Scientist: A phenylalanine stands out on a strand of our target, an archease domain-containing protein from Euryarchaeota. The target sequence is: MSFEERDHTADILMHIRADGPAGLFADAGHALMKIMYKGTAKPLQEITITAAGPTLDHLLHVFLSDLLFESEVRNLVFCEFEFIFGEGEVTAILRGEPFNPSVHGGGAEVKGISWHGLFIKSEQDGLTCDILFDV

The binder is a nanobody, which starts as: DVQLVESGGGLVQAGGSLRLSCAASGFTFSKKAMYWGRQAPGKGREWVSGILSSGAHTAYASSVKGRFTISRDNAKNTLYLQMNNLKPEDTALYYCAKDYPPPEYNLDYWGQGTQVTVSS

The predicted pose of the binder on its target:
């Protein structure tokens, strides 16, 4: 055998497919929350974040990185996402609730979102993207 | 089944006003952010404005901010663009979209457009 990766921490590759950019970003946001937390959350609080970048790929990476940061800093688990896209930016409306260890605990620590292989592809039925989460 | 039908375009003198409408069907309009874009002859597409599904947040291109107002009526499945103080450079085909940036490969994200021509 050449090499084998141990089970201590393995990066997580998610394949996202959606009808359009808003759905792609929402599914990516849900994927990140699913890695970080267990259980479900209620949309009890709302915050707004804005990400800027020159391409849709860049916007997605910045959005996910900001989502990770805001979730950790605010101690919130997000469950709903809405988006408005503009000139080189996206505004995200995030809804969720305070982290509760009994409900949401037991997820993985996410260190960041990798740029590796992050390309949004146009397909006949919509958009696809592979996202590598560093855990 | 997605249909987006723009109307309200026409010929107007510089400094004038027009109100565009976009009638939407084939999807849940009240759950989608909606957008206006435009394309002048021989130019690429330009994002003009966007509005959240609830109407609570709006965004505008810098070239139209302060002159154009996007709005929606979710009960009527209709998107609007009020255009004031029109300039010759606003001359374009105006279209609505249910997502943005609209995918280049998928025309059902776009209406057919309504022509706005601003004379000097």
């Amino acid at each position: 055998m050449s090499f084998e990766e141990r089970d201590h921490t393995a990066d997580i590759l998610m394949h996202i497919r959606a009808d359009g950019p808003a759905g792609l970003f929402a599914d990516a946001g849900h994927a990140l929350m699913k890695i970080m937390y267990k259980g479900t959350a209620k949309p009890l609080q709302e915050i707004t974040i804005t990400a800027a970048g020159p391409t849709l790929d860049h916007l997605l990476h910045v959005f996910l990185s900001d989502l990770l940061f805001e979730s950790e800093v605010r101690n919130l688990v997000f469950c709903e996402f809405e988006f408005i896209f503009g000139e080189g930016e996206v505004t995200a409306i995030l809804r969720g609730e305070p982290f509760n260890p009994s409900v949401h605990g037991g997820g993985a620590e996410v260190k960041g979102i990798s740029w590796h292989g992050l390309f949004i592809k146009s397909e006949q039925d919509g958009l696809t993207c592979d996202i590598l989460f560093d855990v | 089944d997605v249909q987006l039908v723009e109307s309200g375009g026409g010929l107007v003198q510089a400094g004038g006003s027009l109100r565009l409408s976009c009638a939407a069907s084939g999807f849940t309009f009240s759950k989608k952010a909606m957008y206006w874009g435009r394309q002048a002859p021989g130019k690429g597409r330009e994002w003009v404005s966007g509005i959240l599904s609830s109407g609570a947040h709006t965004a505008y291109a810098s070239s139209v901010k302060g002159r154009f107002t996007i709005s929606r009526d979710n009960a009527k499945n209709t998107l609007y663009l009020q255009m004031n103080n029109l300039k010759p450079e606003d001359t374009a085909l105006y279209y609505c979209a249910k997502d943005y940036p609209p995918p280049e490969y998928n025309l059902d994200y776009w209406g057919q457009g309504t022509q706005v021509t601003v004379s000097s």

Colleague: That residue is the target's Phe85, numbering sequentially along each chain rather than by an antibody scheme. All structures and outcomes here are computed predictions, plausible but unverified by measurement.

Scientist: The starting nanobody is our reference until something beats it. Could you check whether Tyr100Phe, in its CDR3, gives the target a stronger partner?

Colleague: No, the prediction is an equivalent one, so the reference stays. Tyr100 only grazes the target's Pro21 and Phe85. Phenylalanine, the same ring without the hydroxyl, makes no lasting contact, while the binder's Trp47 gains a hydrogen bond to the Phe85 backbone. The hydroxyl seems dispensable in this design.

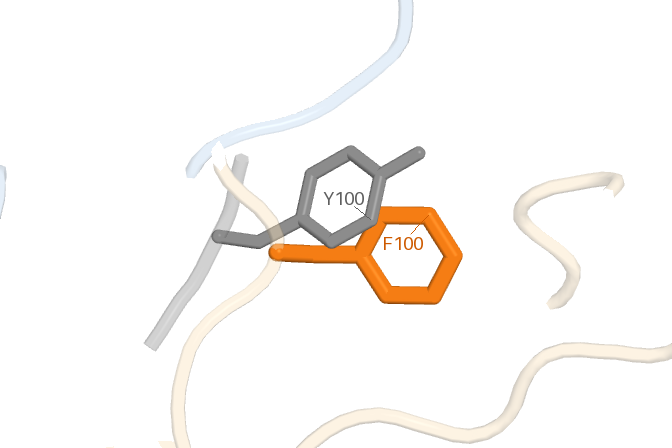
Tyr100Phe, with the old side chain gray and the new one orange; target residues, blue in close-ups, are too distant to appear here. Each close-up shows one of several predicted models, with close polar atoms joined by dashes; only those that persist from model to model count as bonds in the text.

Scientist: What is the expected affinity change for Tyr35Leu, in CDR1?

Colleague: A large decrease, so tyrosine stays. Tyr35 rests against the target's Phe85 and hydrogen-bonds to its backbone. With leucine, the nanobody cannot be placed reliably on the target. Leucine is shorter and has no hydroxyl, so it probably cannot supply that combination of ring packing and backbone bonding.

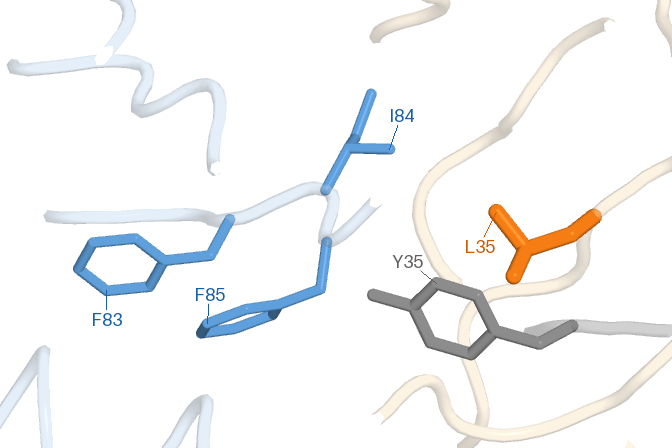
Tyr35Leu beside the target's Phe83, Ile84 and Phe85.

Scientist: Does binding rise after Leu52Ser, in CDR2?

Colleague: Yes, it is predicted to rise, and this becomes the reference. Leucine lies against the target's Ile84 and Ile93, whereas serine keeps only Ile84. Elsewhere, the binder's Trp47 and Tyr105 gain hydrogen bonds to the target backbone at Phe85 and Asp19, respectively. The benefit may come from that adjustment more than from serine's own contact.

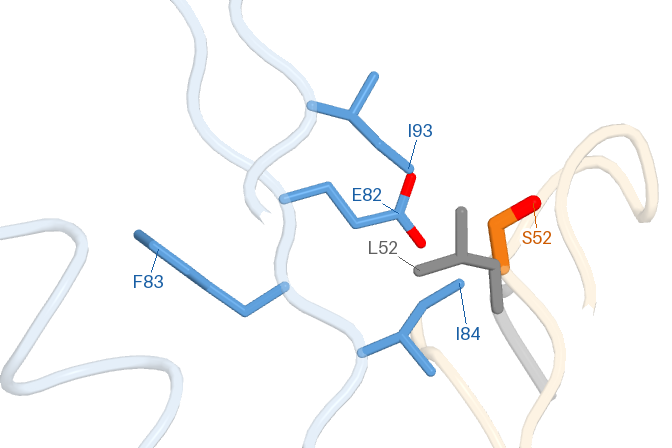
Leu52Ser with the target's Glu82, Phe83, Ile84 and Ile93.

Scientist: What's the binding verdict on Tyr100Lys?

Colleague: Unfavorable, with much weaker predicted binding, so it is dropped. In this reference, Tyr100 lies against the target's Phe85 and Gly86 and hydrogen-bonds to Glu87. Lysine retains only Phe85, and the binder's Tyr105 and Tyr109 lose their bonds to the target's Asp19 backbone. A flexible, charged chain appears a poor substitute for a ring, even with a glutamate nearby.

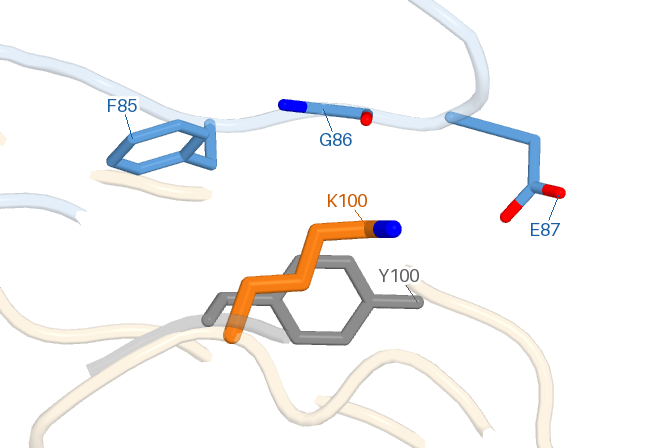
Tyr100Lys near the target's Phe85, Gly86 and Glu87.

Scientist: Is Asp108Phe, in CDR3, predicted to make the better binder?

Colleague: No, a comparable one, and Asp108 stays. Neither side chain holds a contact with the target. The binder's Pro102 and Tyr105 gain packing against the target's Leu56, but Tyr100 loses its packing with the target's Phe85, and the bonds to the Asp19 backbone disappear. These shifts may roughly cancel.

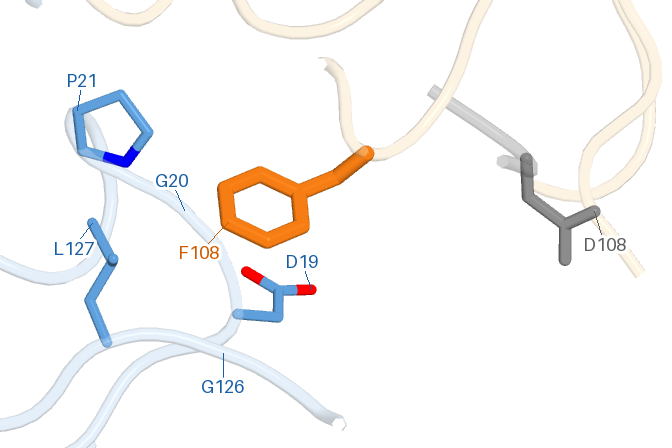
Asp108Phe, with the old binder overlaid on the new pose, near the target's Asp19, Gly20, Pro21, Gly126 and Leu127.

Scientist: Could you check whether Pro101Leu, also in CDR3, gives the target a stronger partner than the reference?

Colleague: Yes, a stronger one is predicted, and it becomes the reference. Proline touches the target's Pro21, while leucine finds no lasting contact. The binder's Asp99 also loses its packing there, and Tyr105 and Tyr109 lose their bonds to the target's Asp19 backbone. Those losses don't explain the gain. Removing proline's backbone constraint might let the loop settle differently.

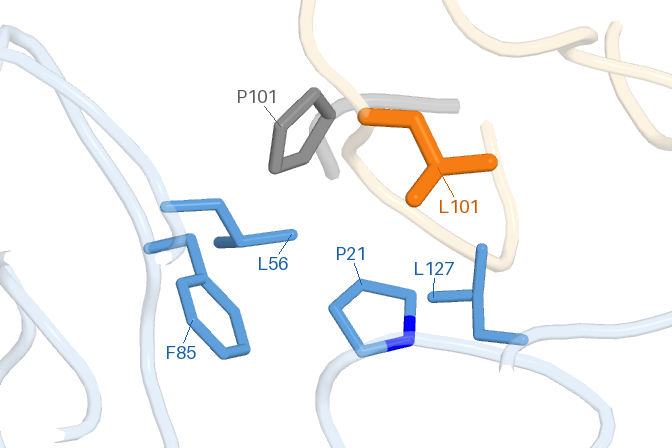
Pro101Leu with the target's Pro21, Leu56, Phe85 and Leu127.

Scientist: What affinity change is expected from Ser52Leu, which restores the original residue?

Colleague: None to speak of, so serine stays. Serine touches the target's Ile84, and leucine reaches Glu82 and Ile93 as well, with no evident benefit. Serine's earlier advantage therefore seems to depend on the rest of the binder, which now carries Leu101.

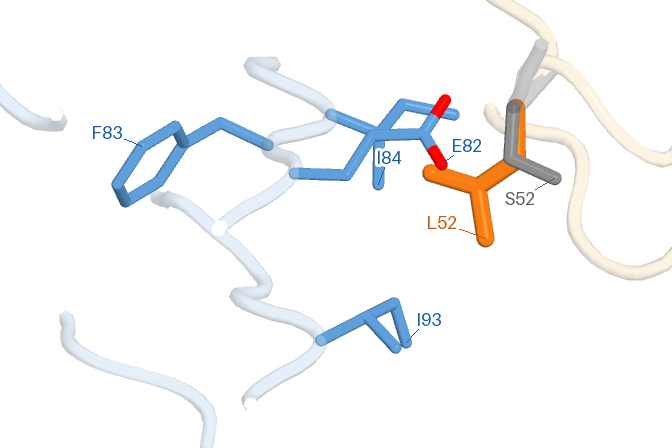
Ser52Leu beside the target's Glu82, Phe83, Ile84 and Ile93.

Scientist: Does binding rise after Tyr105Ser, in CDR3?

Colleague: No, it is predicted to fall, and the reference holds. Tyr105 lies against the target's Leu56, Ser122 and Leu127 and hydrogen-bonds to the Ile120 backbone. Serine keeps none of this. It has a hydroxyl too, but presumably lacks the reach for that bond and the surface to cover the leucines.

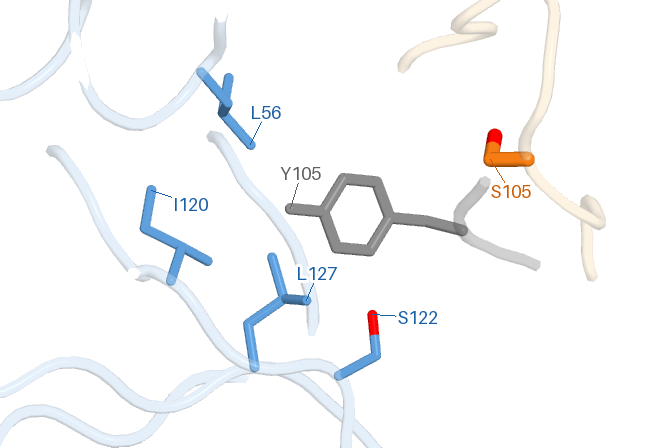
Tyr105Ser with the target's Leu56, Ile120, Ser122 and Leu127.

Scientist: What's the verdict on Gly50Leu, in CDR2?

Colleague: Unfavorable, with far weaker binding expected, so glycine stays. Gly50 just brushes the target's Ile84, and the leucine variant has no dependable bound arrangement. There may be no room for a bulky side chain where the nanobody approaches this strand.

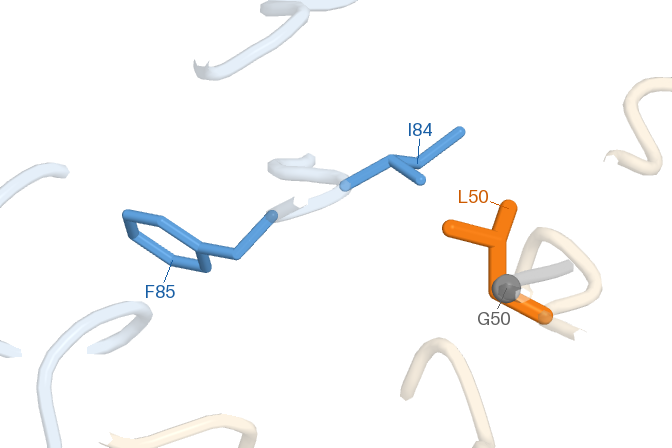
Gly50Leu near the target's Ile84 and Phe85.

Scientist: Is the Thr58Asn variant, also in CDR2, predicted to be the better binder?

Colleague: No, it is predicted comparable and is not carried forward. Both small polar residues merely skim the target's Ile84, which suggests a peripheral position. The binder's Asp99 regains contact with the target's Pro21, to little effect.

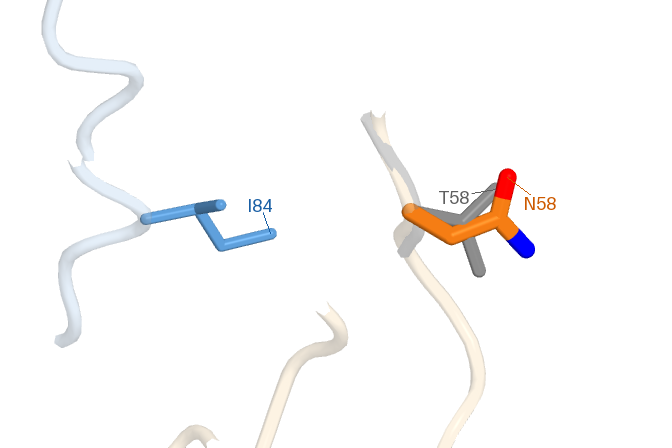
Thr58Asn beside the target's Ile84.

Scientist: This round pairs His57Lys in CDR2 with Tyr100Met. Does that give the target a stronger partner?

Colleague: No, a far weaker one is predicted, and neither replacement is kept. His57 touches the target's Ile93 and hydrogen-bonds to Glu46, while lysine keeps only Ile93. Methionine just grazes the target's Phe85, where Tyr100 packs, although the binder's Asp99 regains the target's Pro21. Either the lost bond or the lost ring could matter, and this round cannot separate them.

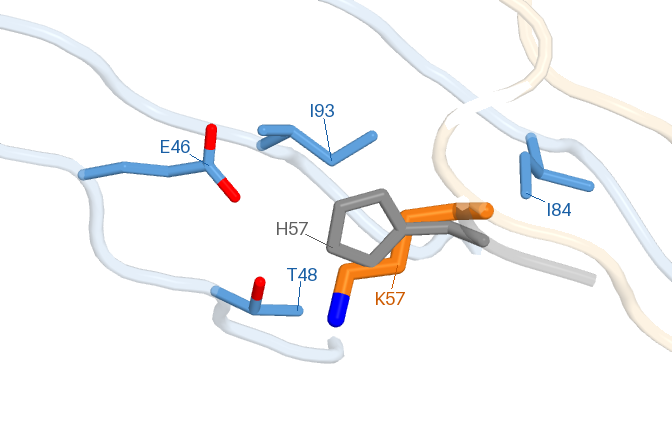
His57Lys with the target's Glu46, Thr48, Ile84 and Ile93.

Scientist: What is the expected affinity change for Tyr35Trp together with Leu101Val?

Colleague: A decrease, so the reference stands. Tryptophan still meets the target's Phe85 but lacks the hydrogen bonds that Tyr35 makes to the Phe83 and Phe85 backbone. Val101 gains contact with the target's Pro21, and the binder's Pro102 with the target's Leu56. Losing the tyrosine hydroxyl is a plausible cause that also fits Tyr35Leu, but neither replacement is isolated here.

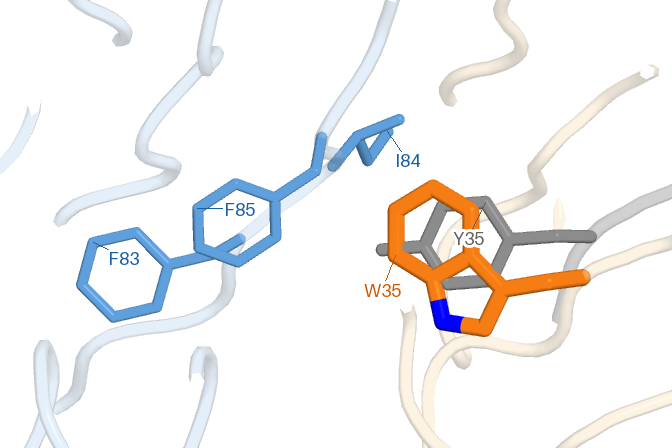
Tyr35Trp beside the target's Phe83, Ile84 and Phe85.

Scientist: Does binding rise after Tyr100Leu alone?

Colleague: No, predicted binding falls, and tyrosine stays. Its packing against the target's Phe85 dwindles to a glancing touch with leucine, so hydrophobicity alone seems insufficient. Of the replacements here, only phenylalanine is tolerated. That suggests a preference for an aromatic ring, though phenylalanine makes no lasting contact in its earlier setting.

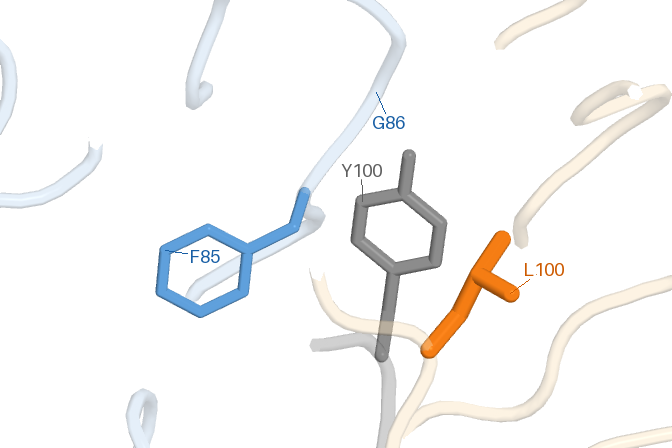
Tyr100Leu near the target's Phe85 and Gly86.

Scientist: What's the binding verdict on Lys31Ser, in CDR1?

Colleague: Favorable, with stronger predicted binding, making this the reference. A long, positively charged side chain gives way to a small neutral one. Neither keeps a contact with the target, so the contacts leave this gain unexplained.

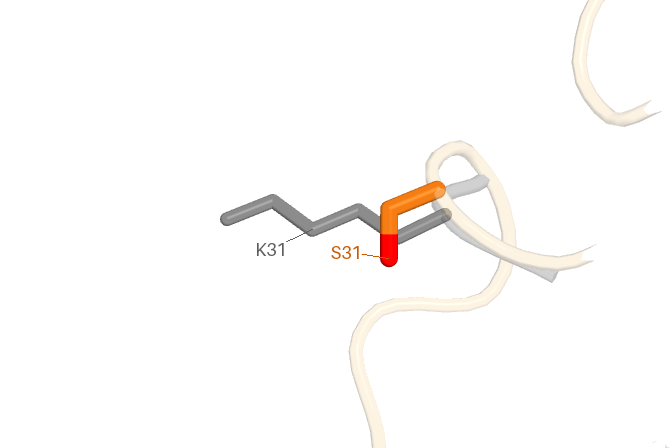
Lys31Ser, with no target residue near enough to be drawn.

Scientist: Is the variant with Lys32Thr in CDR1 and His57Ile in CDR2 predicted to be the better binder?

Colleague: Yes, it is predicted better, and both are kept. Lys32 only brushes the target's Glu82, and threonine has no lasting contact. Ile57 keeps histidine's contact with the target's Ile93 and adds Ile84. A branched hydrocarbon plausibly suits those isoleucines, but the credit belongs to the two replacements together.

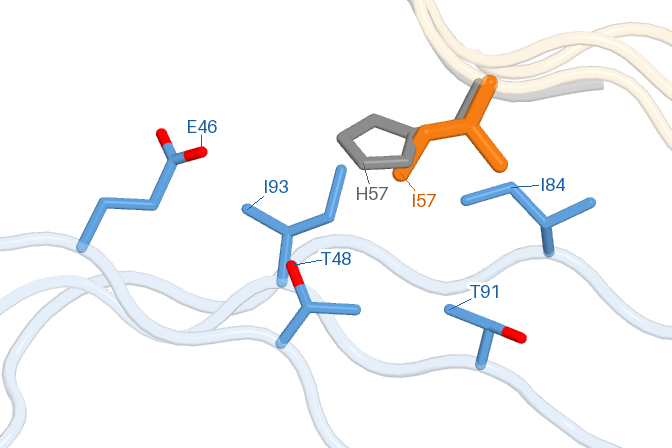
His57Ile with the target's Glu46, Thr48, Ile84, Thr91 and Ile93.

Scientist: Which design is best overall?

Colleague: The one carrying Lys31Ser, Lys32Thr, Leu52Ser, His57Ile and Pro101Leu. It is predicted to bind far better than the start, with a confidently modelled interface. Its sequence is: DVQLVESGGGLVQAGGSLRLSCAASGFTFSSTAMYWGRQAPGKGREWVSGISSSGAITAYASSVKGRFTISRDNAKNTLYLQMNNLKPEDTALYYCAKDYLPPEYNLDYWGQGTQVTVSS

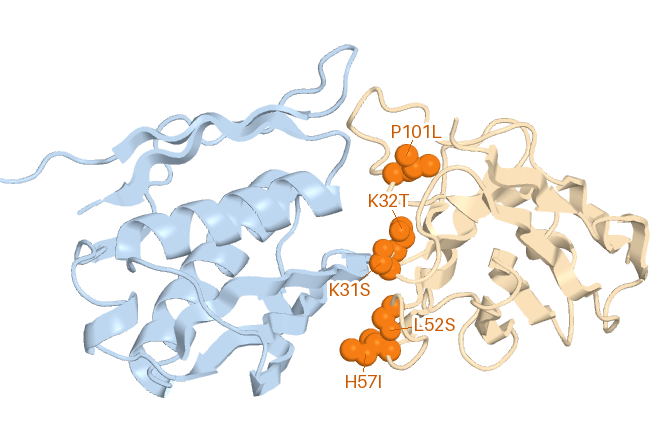
The whole final complex, with the target pale blue, the binder pale orange and side chains that differ from the start as orange spheres.

Scientist: What does this target want from a binder?

Colleague: The predictions favor aromatic side chains that cover hydrophobic surface and, where possible, hydrogen-bond to the target's backbone. Around the target's Phe85, the binder's Tyr35 and framework Trp47 do both, and Tyr100 adds another ring. Tyr105 likewise covers the target's Leu56 and Leu127 while bonding to its Ile120 backbone. The binder's Ser53, Ser62 and Asp99 add hydrogen bonds to the target's Glu82, Glu87 and Ala22, respectively, though no round tests them or Trp47.

The favored design also has hydrophobic isoleucine at binder position 57, small neutral residues at 31 and 32, and leucine at 101, while position 52 can take serine or leucine once Leu101 is present. The predictions argue against bulk at Gly50, replacing Tyr35, shrinking Tyr105, or putting a charged or aliphatic chain in place of the ring at position 100.